# Designing a minibinder for a Bacillota DUF3806 domain-containing protein

The target is a DUF3806 domain-containing protein from Bacillota.

Target sequence: MEIQNTAAKSCENLAATAVEYAASLGKVLDYTPASVSVLDEILQIYHEDIHHSEPTEDQVYSVALIFGAYLGECIRLSVPQDSGCQWVIVEGEPVLDQMGVRFGPVSKVYRRLTNCEEESLIPYFHVVAGFVRERPEFDS

Starting binder sequence: MDRELEVSKFFDEVISALEELAKSSGGNSESWKFLLAFFRRSRKDIEEVISEYEFSSLEELLSFLDIEVYPKQ

This is the structural model for those sequences.
């Protein structure tokens, strides 16, 4: 089964895994914009746990794939189906693409998990979801 | 300098940089125009990000937002 041919299905499955992980922590991820705040809380828990568990970079990246796919699904589902927003694979990593503008929710989550300075998902989501929702009406 | 004025001035610089990219790009000109139009419409939200986080360039802002225009030229 080729992952490039099924990027969207792979990301749907990763996002479903995120929902399961959240449930194990007593948290609800329901793909709403409000759930991005819940996701940010979950990522803070994982971020703080890094100091105790000392996971490998590959283990941290696996978590970032799961929750980054969830974040990207929140972005993709926040827009009309005909917006052209879609998952594509770039160098093995799923990213969202709309009209050649690409967003990296996996990368954003990875930086949230690993960076001491907080990279809040809330301002990120508001800007990016607004971007993919709007079609340019200007004479571009 | 007034913080709100600093944020507004930086946003204007970002718009100018995007305008140059949209004019000068080859195969990705339409993607830059799409991003430029979005930034113009989203001024309030983007200024809010700028006011909370320090950026010195368009490249730093785009890195923070994990935005990349493809294909690269």
């Amino acid at each position: 089964m080729e992952i490039q041919n099924t990027a969207a299905k792979s990301c749907e499955n990763l996002a479903a895994t995120a929902v399961e992980y959240a449930a194990s922590l007593g948290k609800v991820l329901d793909y709403t914009p409000a759930s991005v705040s819940v996701l940010d809380e979950i990522l803070q828990i994982y971020h703080e746990d890094i100091h105790h568990s000392e996971p490998t970079e590959d283990q941290v990246y696996s978590v970032a794939l799961i929750f980054g796919a969830y974040l990207g699904e929140c972005i993709r589902l926040s827009v009309p189906q005909d917006s052209g927003c879609q998952w594509v694979i770039v160098e093995g990593e799923p990213v969202l693409d709309q009209m050649g503008v690409r967003f990296g929710p996996v990368s954003k989550v990875y930086r949230r998990l690993t960076n001491c300075e907080e990279e809040s998902l809330i301002p990120y989501f508001h800007v990016v979801a607004g971007f993919v929702r709007e079609r340019p009406e200007f004479d571009s | 300098m007034d913080r709100e004025l600093e944020v507004s001035k930086f946003f204007d610089e970002v718009i100018s940089a995007l305008e140059e990219l949209a004019k000068s790009s080859g195969g990705n000109s339409e993607s830059w125009k799409f991003l430029l139009a979005f930034f113009r419409r989203s001024r309030k939200d983007i200024e809010e990000v700028i006011s909370e986080y320090e950026f010195s360039s368009l490249e730093e802002l785009l890195s923070f937002l994990d935005i990349e225009v493809y294909p690269k030229q």

Every structure and binding outcome here is a computed prediction, not a measurement.

## Round 1

The binder mutations are A37->D and R41->L in helix 2, and E54->D in a loop. Only R41 reaches the target, grazing its R135. Relative to the starting design, the predicted interaction is neither stronger nor weaker, so the start remains the current lead.

L41 rests on target F131 and binder F38 picks up target F103, while both aspartates stay clear. The added hydrophobic contact brings no evident net benefit.

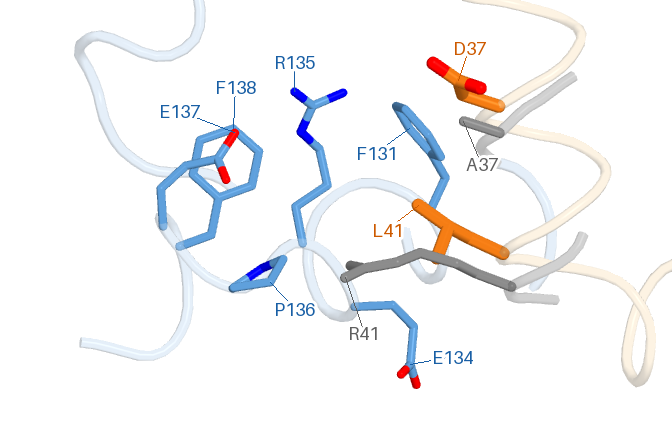
R41->L and A37->D near target F131 and R135, with old side chains gray, new ones orange and target residues blue. In every panel, a dashed line is a polar contact in that particular model; the discussion ignores those that don't recur across predictions.

## Round 2

Next come F34->Y and Y70->D. F34, in helix 2, lies against target Q98, M99 and V101. Loop residue Y70 leans on target R102 and shares a backbone hydrogen bond with target G100. The variant ties with the current lead on predicted affinity and is set aside.

Y34 hydrogen-bonds to Q98 and trades V101 for target F131, P136 and F138. D70 keeps the backbone bond and forms a salt bridge with R102, but repulsion from nearby target D97 may offset it.

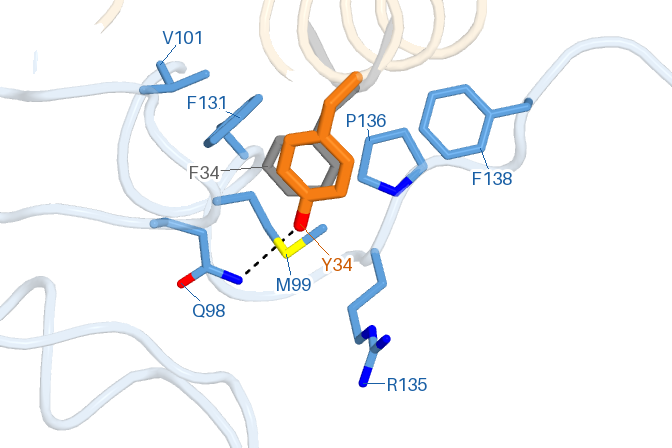
F34->Y among target Q98, M99, F131 and F138.

## Round 3

F34->M replaces the ring lying on target Q98, M99 and V101, while R40->D changes a residue with no lasting target contact. The binder is expected to grip more loosely than the current lead, so neither stays.

M34 retains only M99, although binder D66 gains a hydrogen bond to the backbone of target K108. Flexible methionine may cover this patch less well than a ring, but the charge reversal could also contribute.

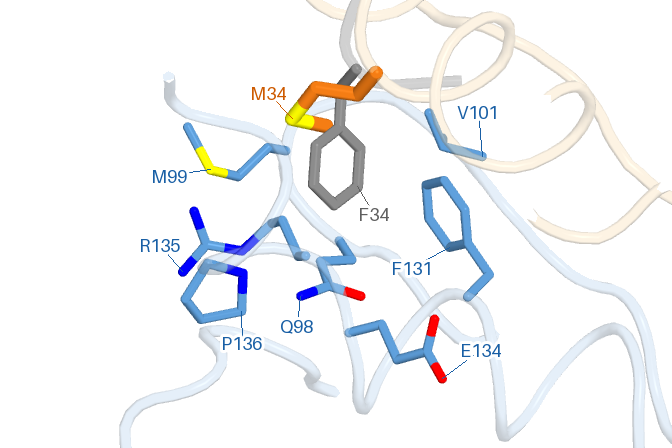
F34->M beside target Q98, M99 and V101.

## Round 4

This round combines F34->L, at the same patch, with D45->H and F64->P. D45 skims target V127, and F64 brushes target K108 and R111. The model suggests a far less potent binder, and the set is dropped.

The binder can no longer be placed reliably on the target. Proline may disrupt helix 3, and leucine may underfill the space F34 leaves, but these effects cannot be separated.

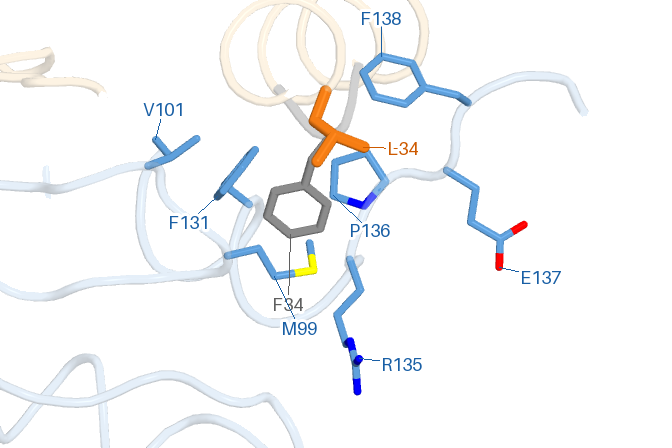
F34->L with target M99, V101 and F131.

## Round 5

A37->V alters a position off the interface, and Y70->F removes the hydroxyl from the ring on target R102. The calculation suggests essentially unchanged binding, and the current lead stands.

V37 stays out of contact, F70 keeps the tyrosine's interactions, and the backbone of binder F64 gains a hydrogen bond to target K108. The hydroxyl appears dispensable.

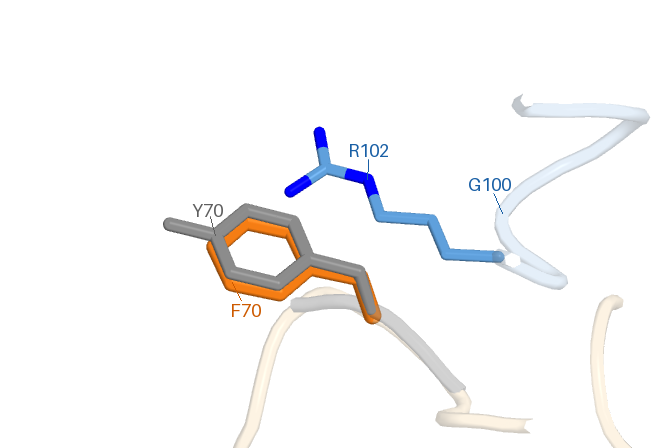
Y70->F next to target G100 and R102.

## Round 6

D66->E lengthens an acidic loop residue. D66 pairs its backbone with target G104, hydrogen-bonds to target S107, touches target K108 and forms a salt bridge with target R111. The mutation is predicted to make a better binder, which becomes the current lead.

E66 keeps all those interactions and also settles against G104 and S107, while the backbone of binder F64 bonds to K108. The extra methylene probably improves packing while keeping the charge within reach of R111.

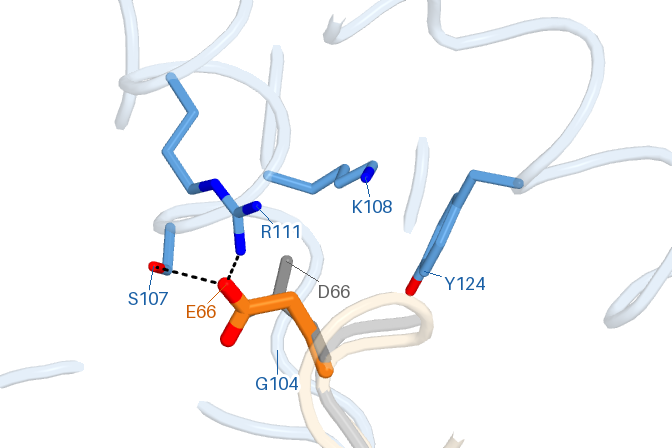
D66->E with target G104, S107, K108 and R111.

## Round 7

D45->P changes a helix 2 residue that, in the current lead, rests on target H126 and V127. The modelled interaction is about as strong as before, so D45 stays.

Proline touches the same residues. Although it often disturbs helices, it seems tolerated here, and the acidic group looks unnecessary.

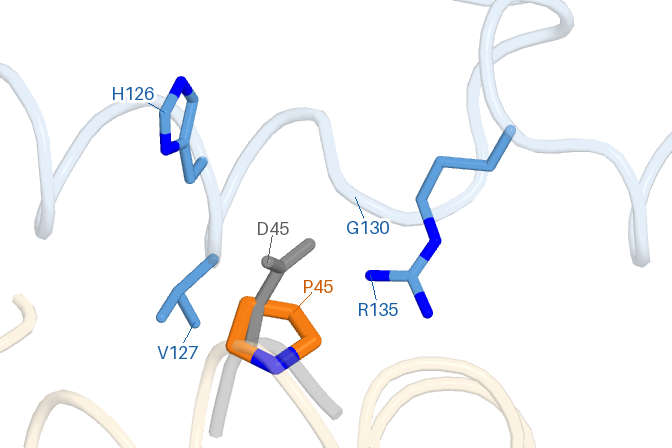
D45->P beside target H126 and V127.

## Round 8

I46->F and V69->F enlarge two hydrophobic residues. I46 sits on target V127, and V69, in the binder's strand, grazes target G100. Against the current lead, the variant loses heavily on predicted affinity and is discarded.

No dependable bound arrangement emerges. Either ring might crowd the interface or the binder's own core.

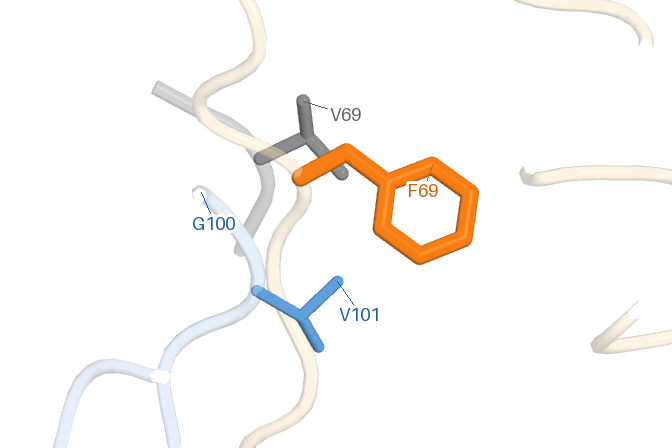
V69->F near target G100 and V101.

## Round 9

The mutations are L35->A, E52->I and L65->V. L35 contacts target V101, E52 just reaches target P123, and L65 meets target V127. With all three, the binder is expected to hold on far more loosely, so the current lead is kept.

Its position on the target becomes uncertain. Shortening both leucines plausibly strips away hydrophobic packing, though no single mutation can be blamed.

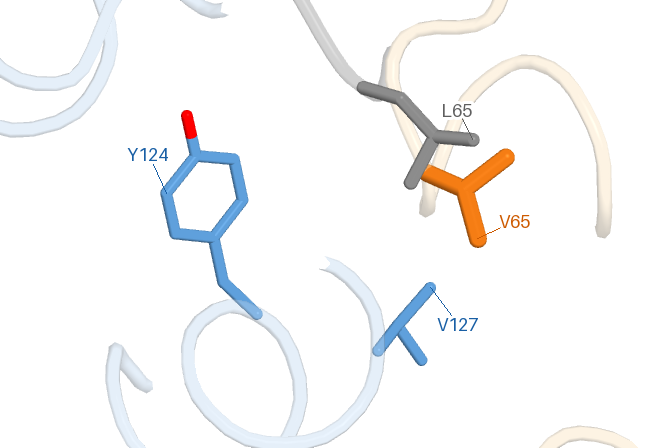
L65->V with target Y124 and V127.

## Round 10

V49->I adds a carbon to a helix 2 residue touching target P123. By the prediction, the binder is about equally potent at binding, and V49 is retained.

I49 reaches target V127 as well as P123. Valine may already supply the packing that matters here.

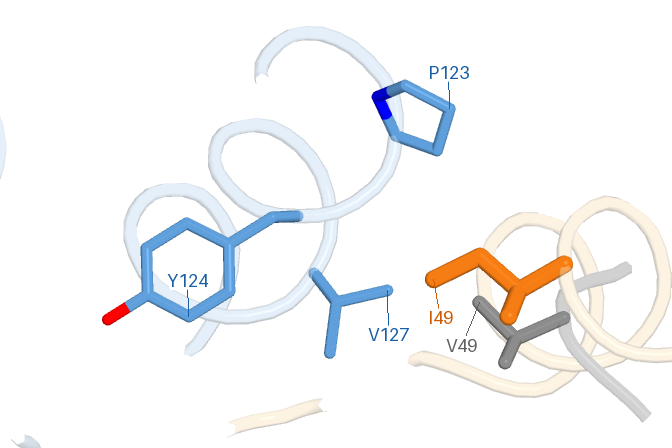
V49->I beside target P123 and V127.

## Round 11

D45->Y, I67->W and Y70->Q come together. D45 lies on target H126 and V127, strand residue I67 on target F103, and Y70 along target G100 and R102. Modelling suggests much poorer binding, and none is kept.

There is no trustworthy complex to inspect. Since positions 45 and 70 have tolerated other changes, bulky tryptophan at 67 is a reasonable but unproven suspect.

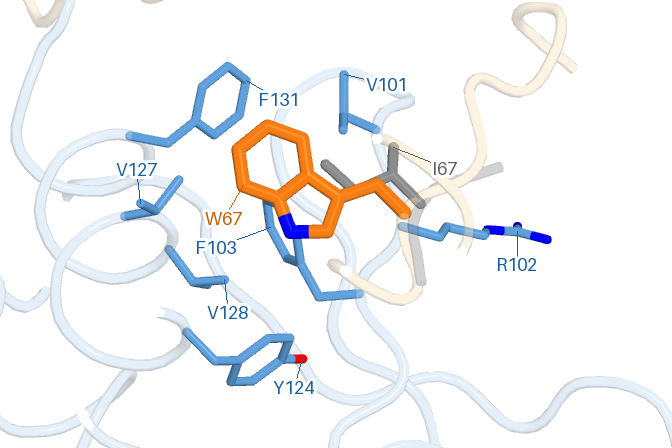
I67->W among target F103, Y124, V127 and V128.

## Round 12

S42->Q in helix 2 and S63->D in helix 3 replace serines that only brush target V127 and R111, respectively. The pair is predicted to give a better binder and joins E66 in the current lead.

Q42 hydrogen-bonds to the backbone of target H126 and V127 and lies against target G130. D63 engages R111 through a backbone hydrogen bond and a salt bridge. Glutamine's reach, aspartate's charge or both could explain the gain.

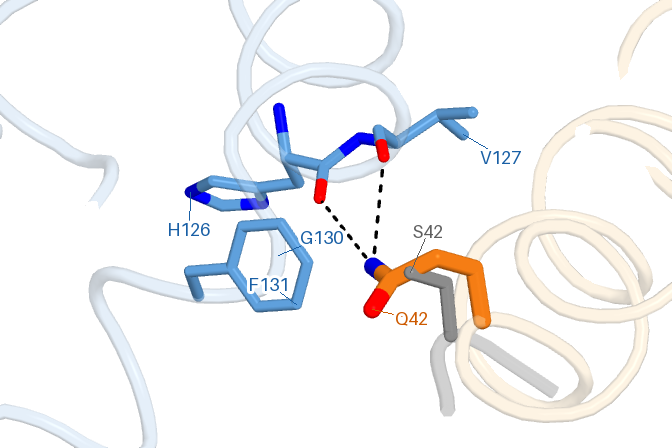
S42->Q with target H126, V127 and G130.

## Round 13

E68->N and Y70->A alter residues whose backbones pair with target R102 and G100, respectively. The Y70 ring also touches R102. The computed interaction is neither stronger nor weaker, leaving the current lead in place.

Both backbone bonds survive, and A70 fits against G100 and R102, though binder Y53 loses a hydrogen bond to target E118. This pairing probably depends little on the side chains.

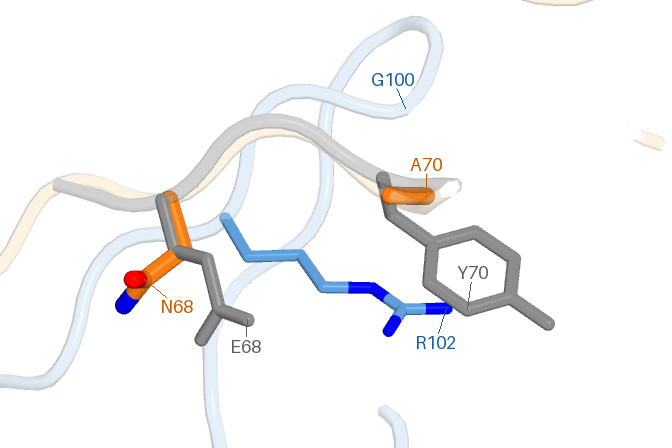
Y70->A and E68->N along target G100 and R102.

## Round 14

S31->H changes a helix 2 serine that hydrogen-bonds to the backbone of target M99 and nestles against target G100. The variant loses to the current lead on predicted affinity and is dropped.

H31 touches both residues but lacks the hydrogen bond. A small hydroxyl likely fits this stretch of backbone better than an imidazole ring.

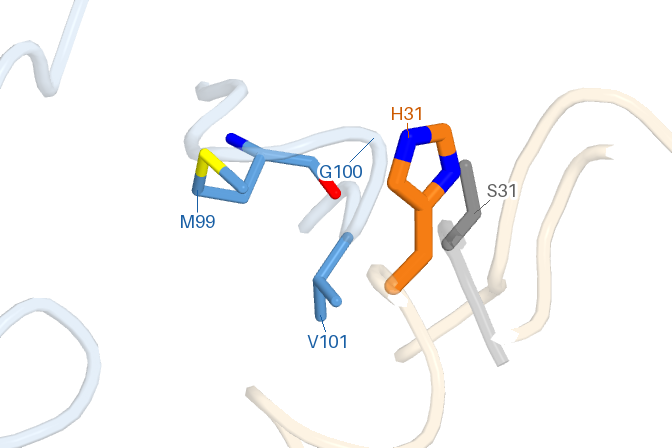
S31->H beside target M99 and G100.

## Round 15

I46->S replaces a side chain resting on target V127, and E66->F replaces the acid bonded to target S107 and R111. The expected grip is far looser than the current lead's, so both are rejected.

S46 loses touch with the target. F66 keeps the backbone bond to target G104 but forms neither the S107 hydrogen bond nor the salt bridge. Packing also shifts around binder F34, F38, R41 and L65. Each mutation seems to mismatch its surroundings, putting a polar group on a greasy patch or a greasy ring among charges.

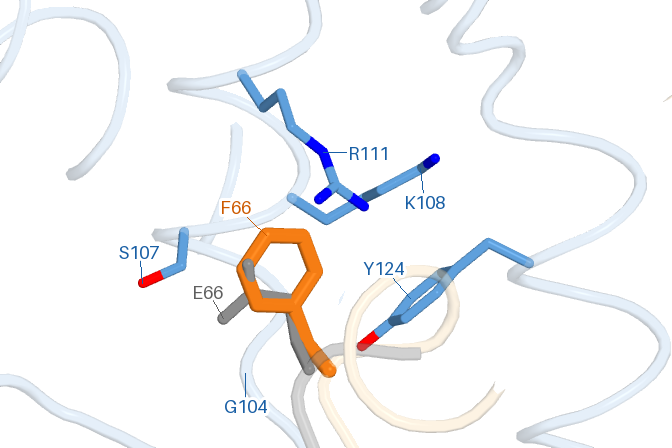
E66->F with target S107, K108 and R111.

## Round 16

This round tries Q42->N, Y53->H and L65->M. Q42 bonds to the target backbone at H126 and V127, Y53 does so at E118, and L65 touches target V127. The prediction is a much less potent binder, so the current lead holds.

N42 bonds to target E134 instead, H53 merely grazes target E119, and M65 stays on V127. Binder F38 and R41 lose target V128 and F131, respectively. Asparagine may be too short for glutamine's bonds, though the other mutations could share responsibility.

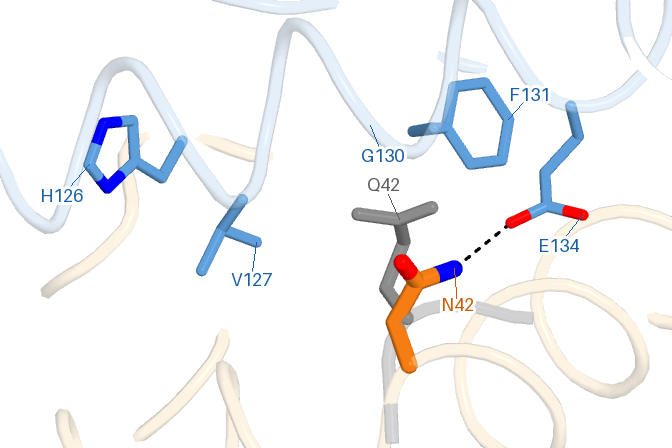
Q42->N near target H126, V127 and E134.

## Round 17

D63->E extends the helix 3 acid paired with target R111. The calculation points to roughly unchanged binding, and D63 stays.

E63 keeps the backbone hydrogen bond but loses the salt bridge, while binder R41 and Y53 let go of target F131 and E118. These lost contacts may contribute little, which hints that Q42 matters more in round 12.

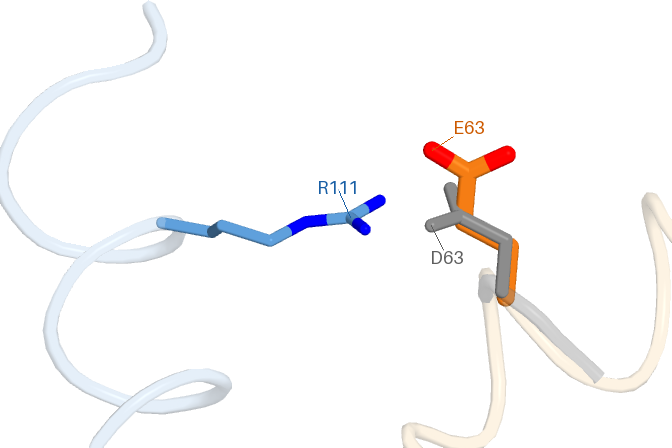
D63->E beside target R111.

## Round 18

Y53->L and E68->Q change residues hydrogen-bonded to the target backbone at E118 and R102, respectively. The result is predicted to bind about as well as the current lead and is not carried forward.

L53 makes no lasting target contact, while Q68 preserves the backbone pairing. Both the Y53 bond and the E68 charge again look optional.

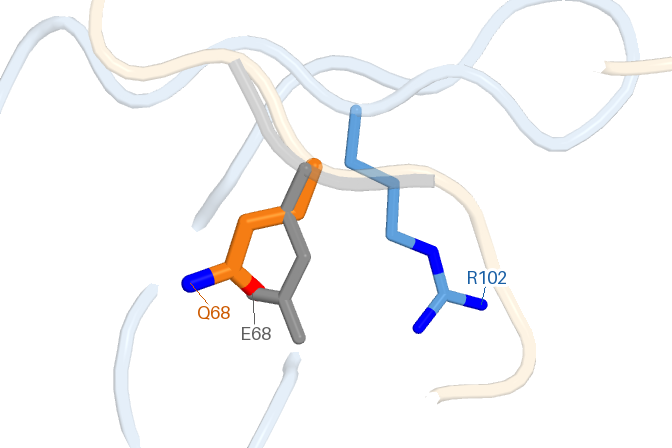
E68->Q next to target R102.

## Round 19

The mutations are S24->T, F64->W and Y70->V. S24, in helix 1, is off the interface. The F64 backbone bonds to target K108, and Y70 runs along target G100 and R102. The predicted interaction is far stronger than the current lead's, and all three are adopted.

W64 keeps its backbone bond and now presses against target Y124. V70 keeps its own backbone bond and touches G100 and R102, while T24 stays out of contact. The larger ring meeting Y124 is an appealing explanation, but no variant isolates it.

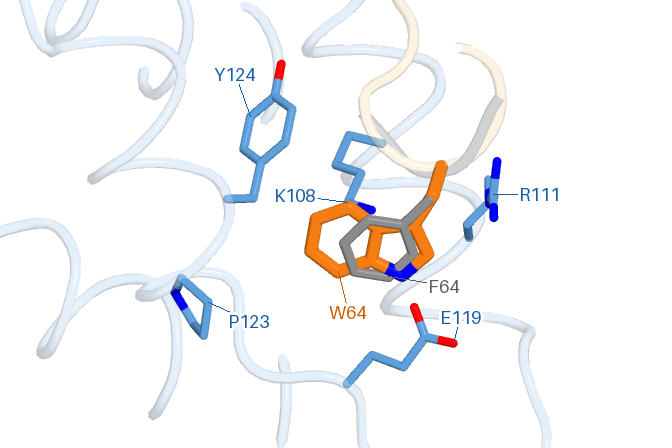
F64->W among target K108, R111 and Y124.

## What this target wants from a binder

The best design comes from round 19 and carries S24->T, S42->Q, S63->D, F64->W, D66->E and Y70->V. It is predicted to bind far better than the start, with a confidently modelled interface.

Final binder sequence: MDRELEVSKFFDEVISALEELAKTSGGNSESWKFLLAFFRRQRKDIEEVISEYEFSSLEELLDWLEIEVVPKQ

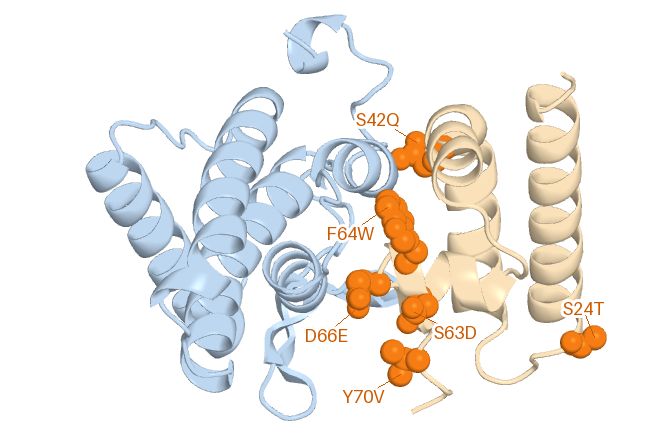
The whole final complex, with the target pale blue, the binder pale orange and side chains that differ from the start as orange spheres.

The predictions favor hydrophobic cover for target V101, F103, P123 and V127, supplied by binder F34, L35, F38, I46, V49, L65 and I67. An aromatic ring seems preferred at binder position 34, and tryptophan at 64 extends the cover to target Y124.

Around that patch, they favor polar side chains of suitable length: serine at binder position 31 and probably glutamine at 42 to meet the target backbone, and glutamate at 66 for target S107 and R111. Binder position 63 accepts either acid. Positions 68 and 70 pair with the target through their backbones and tolerate varied side chains.

The predictions argue against histidine at binder position 31. Less certainly, because these changes come in combinations, they also disfavor shrinking L35, I46 or L65, shortening Q42, removing the charge at 66, putting proline at 64, or adding bulky rings at 46, 67 or 69.